# Side-chain chemistry at a minibinder interface with riboflavin kinase

This site on riboflavin kinase from Methanosphaera posed a mixed chemical problem: nonpolar side chains lay among charged residues and exposed backbone groups. A binder had to cover the former while compensating for the water it displaced from the latter.

Target sequence: MLSFEGKVSSGLQKAGQFMEKEVYKKQYLDKLGFIPYHGTLNIKLSNNITLNLDNLHDKLKRIHGNGSFGDVLFLEAYLSTIDEKITKKGAILFPVKTVYDTDTLEYVSSEKLRDTLNLKDGDKVIIKIEK

Starting sequence of the 70-residue minibinder: MSEPERRERFVLRAIIKFRVINLVEEGEANLETLLSVASRMDPLAKEIFFDTAGKYGFSEEDVEAARAAQ

This is the structural model for those sequences.
Amino acid sequence: MLSFEGKVSSGLQKAGQFMEKEVYKKQYLDKLGFIPYHGTLNIKLSNNITLNLDNLHDKLKRIHGNGSFGDVLFLEAYLSTIDEKITKKGAILFPVKTVYDTDTLEYVSSEKLRDTLNLKDGDKVIIKIEK
Amino acid sequence: MSEPERRERFVLRAIIKFRVINLVEEGEANLETLLSVASRMDPLAKEIFFDTAGKYGFSEEDVEAARAAQ
């Protein structure tokens, strides 16, 4: 199981710019089962991270780009408040061309999580990827 | 290496980079942190973590000491 703790951050939301592109929209619906909200929630990862991996590659899915826009790898996940009382299904995005230009993890949901979970910069969250 | 394994390493490097950069930003670039973080990782993640820590702001001395303690 892969598990992360972190703090909400005001990152550049680079993956959010990809999500409005028509080349990606149909694939998100087909592969994730939802159309992502137009922005990402950016998370600065803490030192309380559990990284025990079994077959992570089996869980990675790919959104194909085109000549102008690169592929996006993603992992389906669940994000919760630190008290674990509210949990939201979503995904972690790894845009293949740009992920190494970023310093924070980008998470997407069908909802604007800052609004629906009342999250502010510095608030702690937990992200879990089930086996 | 298979394509799924390449994708796994790609993603692990990204996640671990995000973690290392935040640790350095928070002033946690020390041997105790290396040992604590590594204790929760499988061997592949550890290998990537120690390489990444040396690359993004942990000292080579601390990284060597942490590797030796494994």

All structures and binding effects described here, however plausible, were computed rather than measured. The binder met the target mainly through its first helix. Each round made one or two substitutions in the parent sequence, meaning the best binder up to that point, and was judged against it.

## The first helix and its flanking contacts

In round 1, Pro4→Leu and Phe18→Ser together were predicted to impair binding severely. Binder Pro4 had rested against target His57, while Phe18 had occupied a pocket formed by target Leu45, Thr102, Asp103, Thr104 and Leu105. The variant could not be placed reliably. Loss of the aromatic ring was a plausible cause, but the substitutions were not separated.

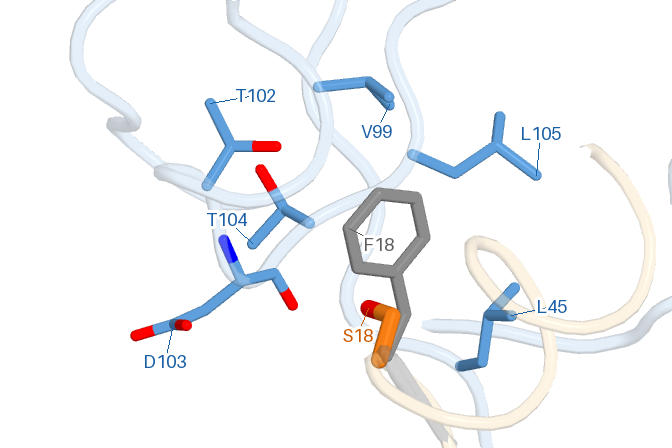
Phe18→Ser laid onto the parent's pose, with the old side chain gray, the new one orange, and target residues, including Leu45 and Leu105, blue. These views use one predicted model apiece and draw its polar contacts as dashes; the text goes by what most predictions agree on, which may be fewer bonds.

Round 2 introduced Phe18→Thr, and the modelled interaction got weaker. Within the pocket, threonine reached only target Asp103 and Thr104, and binder Lys17, Ile21 and Leu23 also lost contacts. A short side chain bearing a hydroxyl was probably a poor partner for the pocket's leucines.

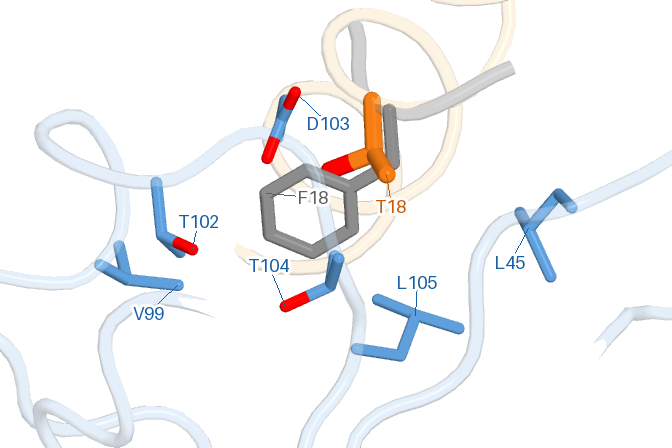
Phe18→Thr with target Leu45, Val99 and Thr102 to Leu105.

Arg7→Glu, in round 3, was predicted to improve binding. The binder's arginine had held a positive charge close to target Arg62. Glutamate formed a salt bridge with that residue and kept the contact with target Leu73, so the gain most likely came from turning repulsion into attraction. The substitution entered the parent sequence.

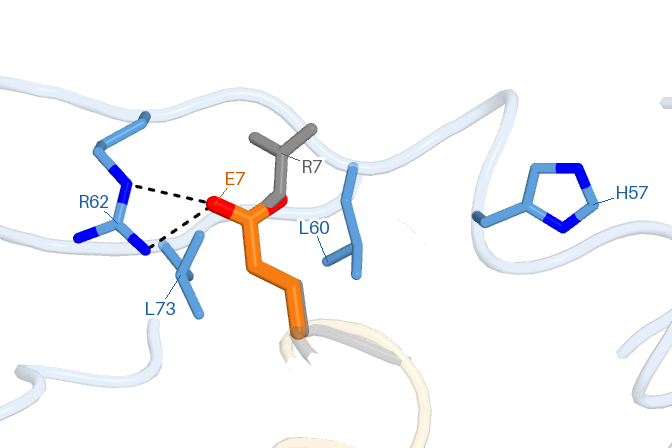
Arg7→Glu with target His57, Leu60, Arg62 and Leu73.

In round 4, Phe18→Val was predicted to be neutral. Valine lost target Thr102 but still touched Leu45, Asp103, Thr104 and Leu105. It resembles threonine in shape, with a methyl in place of the hydroxyl, which suggested that nonpolar contact mattered more here than aromaticity. The parent sequence kept phenylalanine.

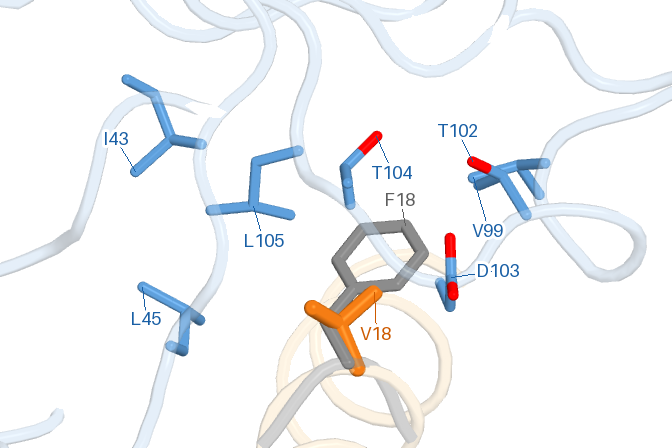
Phe18→Val with target Ile43, Leu45, Val99 and Thr102 to Leu105.

Round 5 combined Arg13→Leu with Asn22→Glu and came out behind in the prediction. Leucine preserved the contact with target Tyr100. Glutamate lay against target Lys44 and Leu45 but lacked asparagine's hydrogen bond to the Leu45 backbone. A carboxylate cannot donate such a bond, which may have explained the loss, although a cost at binder position 13 could not be excluded.

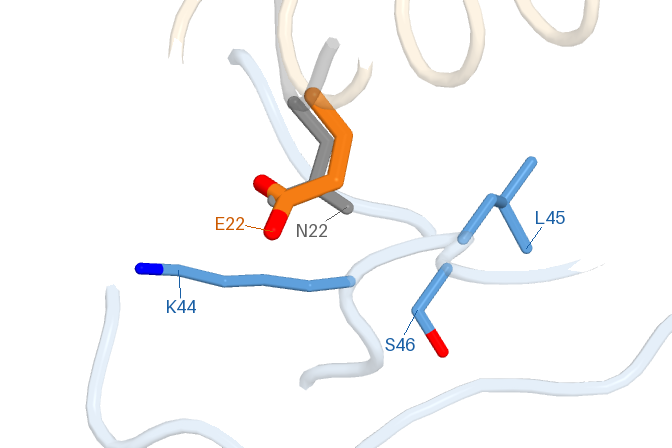
Asn22→Glu with target Lys44, Leu45 and Ser46.

Phe18→Ala was predicted to diminish binding in round 6. Alanine touched only target Leu45, and neighbouring binder Lys17 lost its hydrogen bond to target Thr102 and its salt bridge with Asp103. A methyl group, though nonpolar, appeared too small for the pocket.

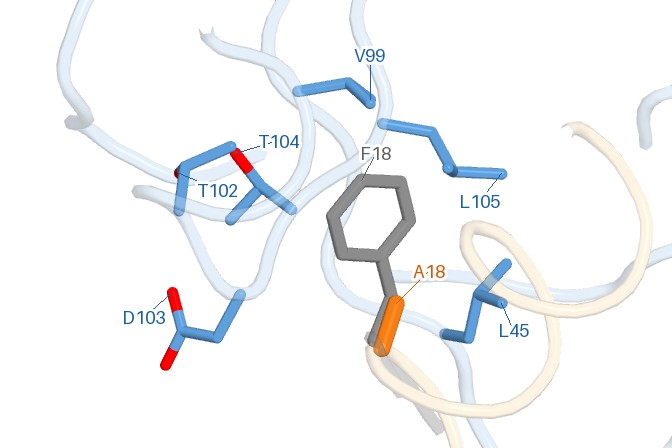
Phe18→Ala with target Leu45, Val99 and Thr102 to Leu105.

With Lys17→Asn in round 7, the modelled interaction got weaker. Lysine had hydrogen-bonded to the backbone of target Tyr100 and Thr102 and paired with Asp103, whereas asparagine only grazed Tyr100. The position seemed to need a long hydrogen-bond donor, perhaps also a positive charge.

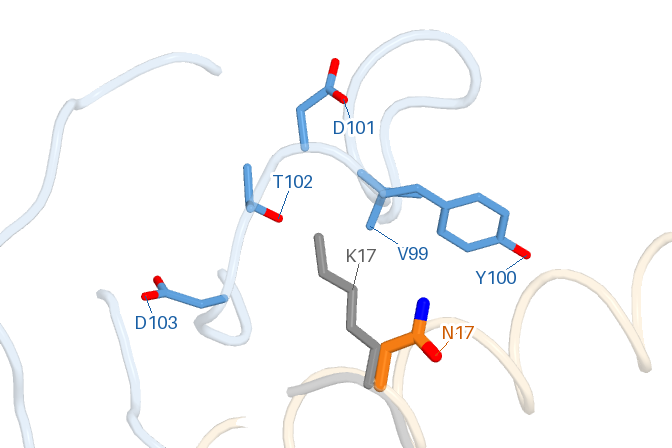
Lys17→Asn with target Val99 to Asp103.

## Around target residues 51 to 57 and the interface rim

Round 8 paired Leu12→Phe with Leu44→Met, and predicted binding was essentially unchanged. Binder Leu12 had touched target Leu53 and Leu56, and the ring added Leu51 and Asn52. Methionine reached target Leu53 from a position that had lacked a steady partner. Binder Ile16, however, lost target Leu51, so the larger ring may partly have redistributed existing packing. Neither substitution was retained.

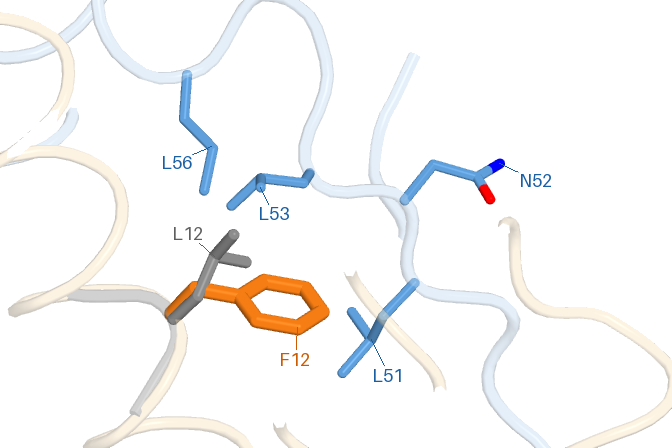
Leu12→Phe with target Leu51, Asn52, Leu53 and Leu56.

Round 9 paired Glu25→Arg with Asp42→Asn and came out ahead in the prediction. Binder position 25 exchanged a salt bridge with target Lys44 for one with Asp103, which binder Lys17 gave up along with its bond to target Thr102. Binder Asp42 had only brushed target Leu53. Asparagine made a main-chain hydrogen bond with target Leu51, lay against Asn52, and hydrogen-bonded to Asp54 and the Leu53 backbone. A neutral amide plausibly suited this acidic neighbourhood better than a carboxylate, but the credit could not be divided. Both substitutions were carried forward.

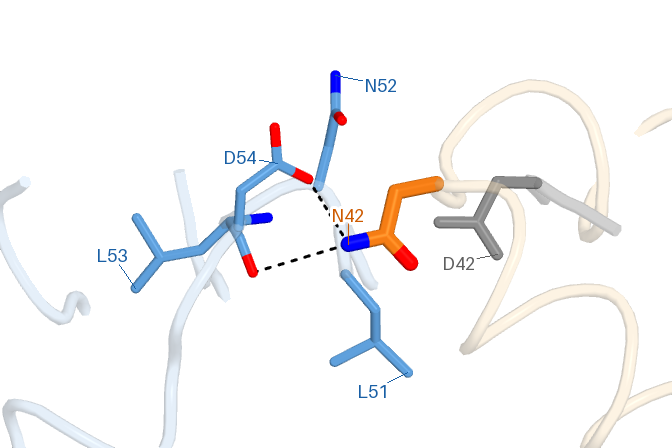
Asp42→Asn with target Leu51, Asn52, Leu53 and Asp54.

In round 10, Glu8→Ser was predicted to be strongly deleterious. Glutamate had lain along target Leu56 and His57 and hydrogen-bonded to the Leu56 backbone. Serine still touched Leu56 but was apparently too short to make the bond. The binder shifted, and its Phe10 came away from target Val99 and Tyr100.

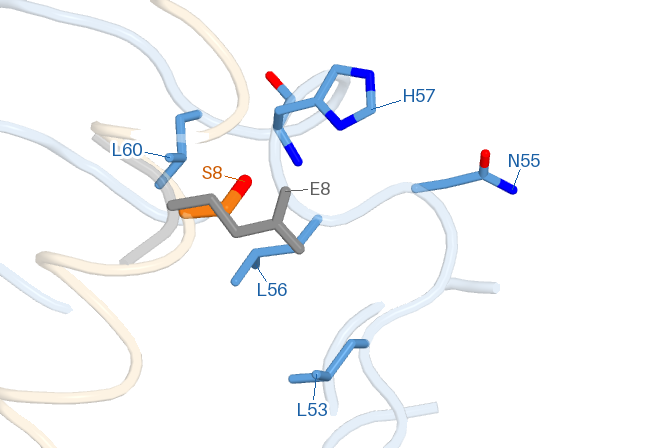
Glu8→Ser with target Leu53, Asn55, Leu56, His57 and Leu60.

## Along the helix face and the adjoining loop

Asn22→Asp, in round 11, made the modelled interaction far weaker. Asparagine had hydrogen-bonded to target Lys44 and the Leu45 backbone, and with aspartate no dependable binding arrangement emerged. Because these side chains are nearly identical in shape, the likely cause was replacing an amide donor with a negative charge beside a backbone carbonyl, despite the nearby lysine.

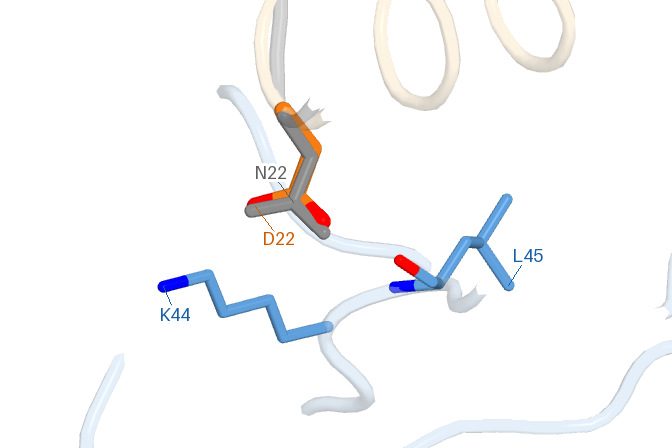
Asn22→Asp laid onto the parent's pose, with target Lys44 and Leu45.

Round 12 tested Ala14→Glu, which came out far behind in the prediction. Alanine had nestled against target Phe94, Val99 and Tyr100. The variant docked differently, leaving glutamate against target Leu51 and near the similarly charged Asp54. The original nonpolar niche probably could not accommodate a larger, charged group.

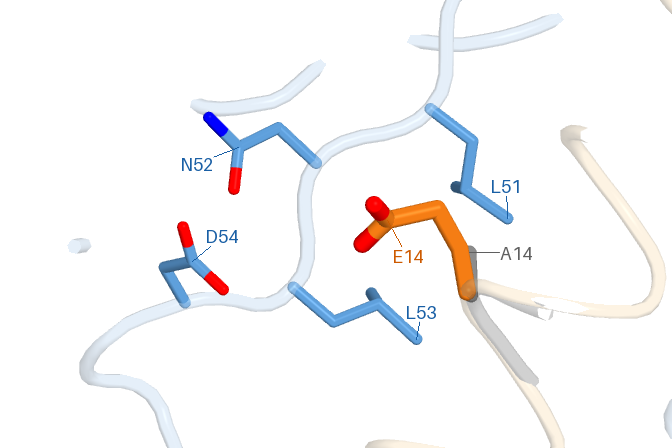
Ala14→Glu, with the parent binder laid onto the new pose beside target Leu51 to Asp54.

Glu8→Asn was predicted to diminish binding sharply in round 13. The model settled on no trustworthy placement, so the new contacts could not be read. Like serine, asparagine is shorter than glutamate and uncharged, suggesting that the bond to the target Leu56 backbone depended on reach, charge or both.

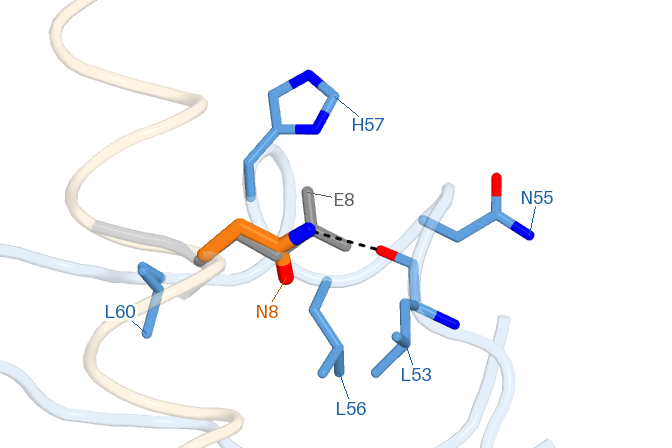
Glu8→Asn with target Leu53, Asn55, Leu56, His57 and Leu60.

In round 14, Glu28→Thr came out level in the prediction. Neither side chain at this binder loop position made lasting contact with the target, consistent with the lack of effect. The parent sequence was unchanged.

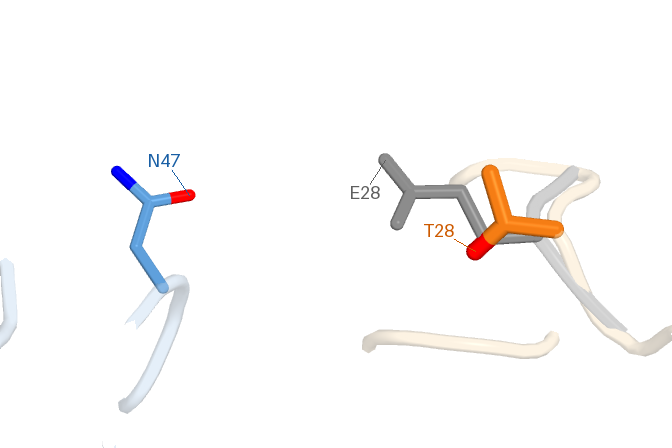
Glu28→Thr with target Asn47.

Ala14→Trp and Asn22→Gln, combined in round 15, were predicted to impair binding greatly. Tryptophan kept target Phe94 and Tyr100 but traded Val99 for Pro95, while binder Phe10 lost target Val96 and Tyr100. Glutamine retained the hydrogen bond to the target Leu45 backbone but no longer engaged Lys44. Crowding by the indole was a reasonable explanation, though neither substitution was tested alone.

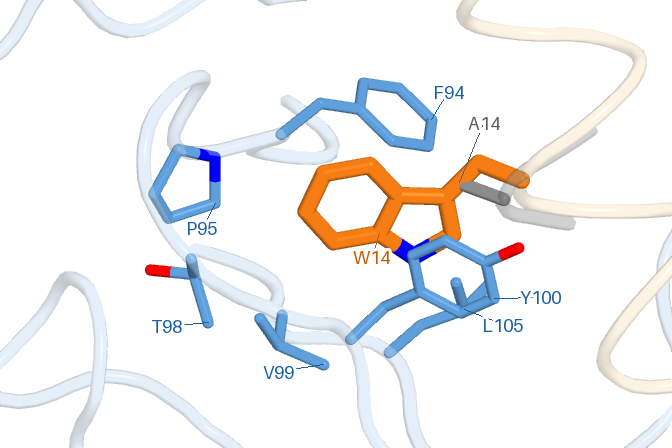
Ala14→Trp with target residues including Phe94, Pro95, Val99 and Tyr100.

## The helix tip and the contacts near target Tyr100

Round 16 introduced Pro4→Tyr, which was predicted to be neutral. Tyrosine rested against target His57 as proline had, and its larger ring found no additional partner at this end of the helix. Proline stayed in the parent sequence.

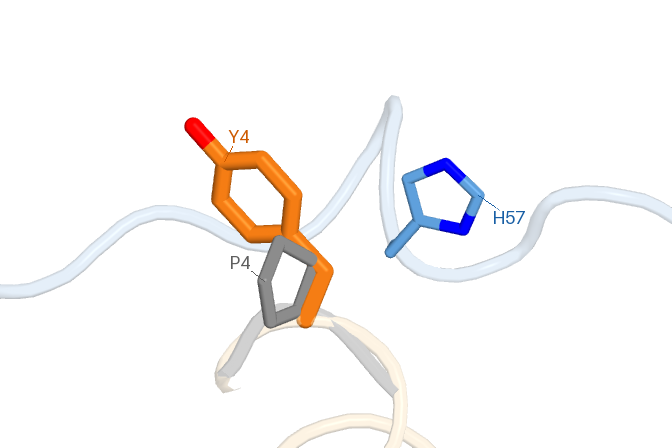
Pro4→Tyr with target His57.

Round 17 introduced Lys17→Arg, which was predicted to boost binding. In the parent sequence, lysine hydrogen-bonded only to the backbone of target Tyr100. Arginine bonded to the backbone of both Tyr100 and Thr102 and also lay against Tyr100, probably because its broad guanidinium group could span neighbouring carbonyls. Binder Glu8, Ala14 and Arg19 gained hydrogen bonds too, although binder Arg40 lost its bond to target Asn48. The substitution was adopted.

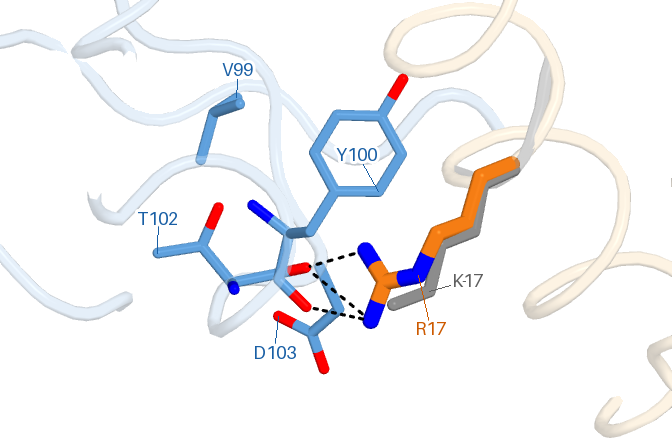
Lys17→Arg with target Val99, Tyr100, Thr102 and Asp103.

Phe18→Val recurred in round 18, on the updated parent sequence, and the modelled interaction stayed about as strong. Valine lost target Val99 and Leu105 but kept Leu45 and Thr102 to Thr104. Gains nearby, including a salt bridge from binder Arg17 to target Asp101, may have offset this and the contacts lost by binder Glu8 and Phe10. Phenylalanine was kept.

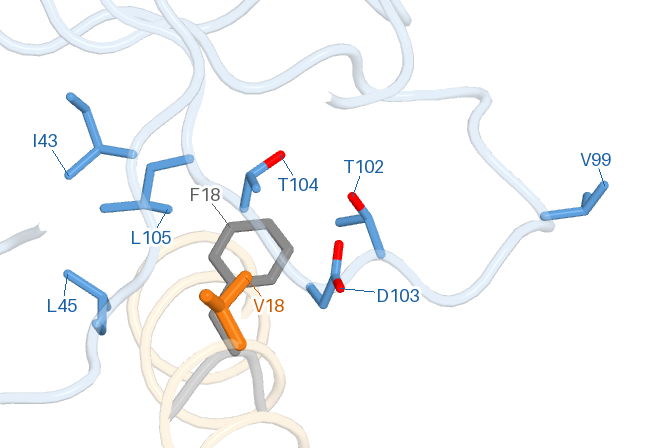
Phe18→Val with target Ile43, Leu45, Val99 and Thr102 to Leu105.

In round 19, Glu3→Trp with Glu7→Asp was predicted to be deleterious. Binder Glu3 had made marginal contact with target Arg62, and tryptophan found no stable partner. Aspartate preserved both the salt bridge with target Arg62 and the contact with Leu73. Elsewhere, binder Glu8 lost its hydrogen bond to target His57, and binder Arg13 left target Tyr100. These changes did not clearly explain the outcome or single out either substitution.

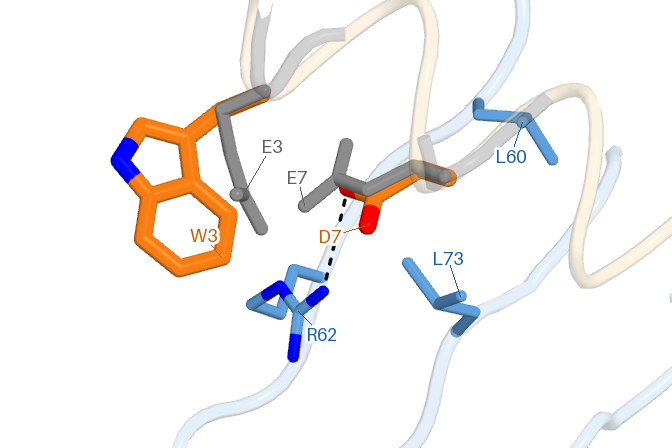
Glu3→Trp and Glu7→Asp with target Leu60, Arg62 and Leu73.

## The whole interface

The best design was that of round 17, which carried Arg7→Glu, Lys17→Arg, Glu25→Arg and Asp42→Asn. It came out far ahead of the starting sequence in the prediction, and its interface was modelled with confidence.

Final sequence: MSEPEREERFVLRAIIRFRVINLVREGEANLETLLSVASRMNPLAKEIFFDTAGKYGFSEEDVEAARAAQ

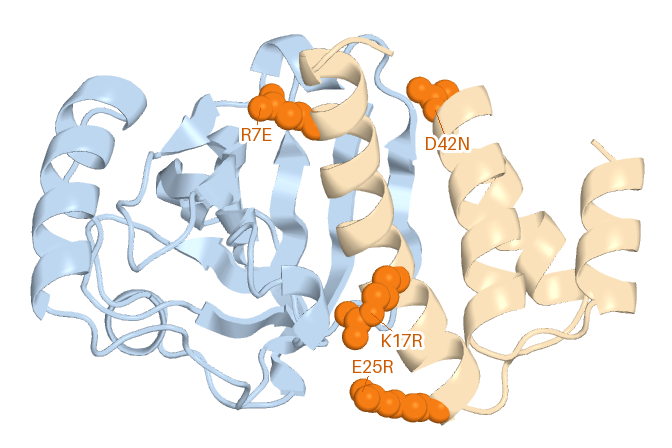
The final complex, with the target pale blue, the binder pale orange and the side chains that differ from the start as orange spheres.

The predictions favored a helix with a nonpolar face, built from binder Phe10, Val11, Leu12, Ala14, Ile15, Ile16 and Phe18. Position 14 did best as a small alanine against target Phe94, Val99 and Tyr100. Position 18 called for a nonpolar side chain larger than alanine, with phenylalanine and valine about equal.

Around that face, they favored polar groups matched to the target's backbone: glutamate at binder position 8 for target Leu56 and His57, arginine at 17 for target Tyr100 and Thr102, and asparagine at 22 for target Leu45. Glutamate was preferred at binder position 7, opposite target Arg62. Binder Arg25 and Asn42, facing target Asp103 and Asp54 respectively, were favored as a pair.

The predictions argued against a positive charge at binder position 7, short neutral side chains at 8 or 17, a carboxylate at 14 or 22, small polar residues or alanine at 18, and probably bulk at 14. Larger rings at 4 and 12, the latter tested alongside Leu44→Met, brought no predicted gain.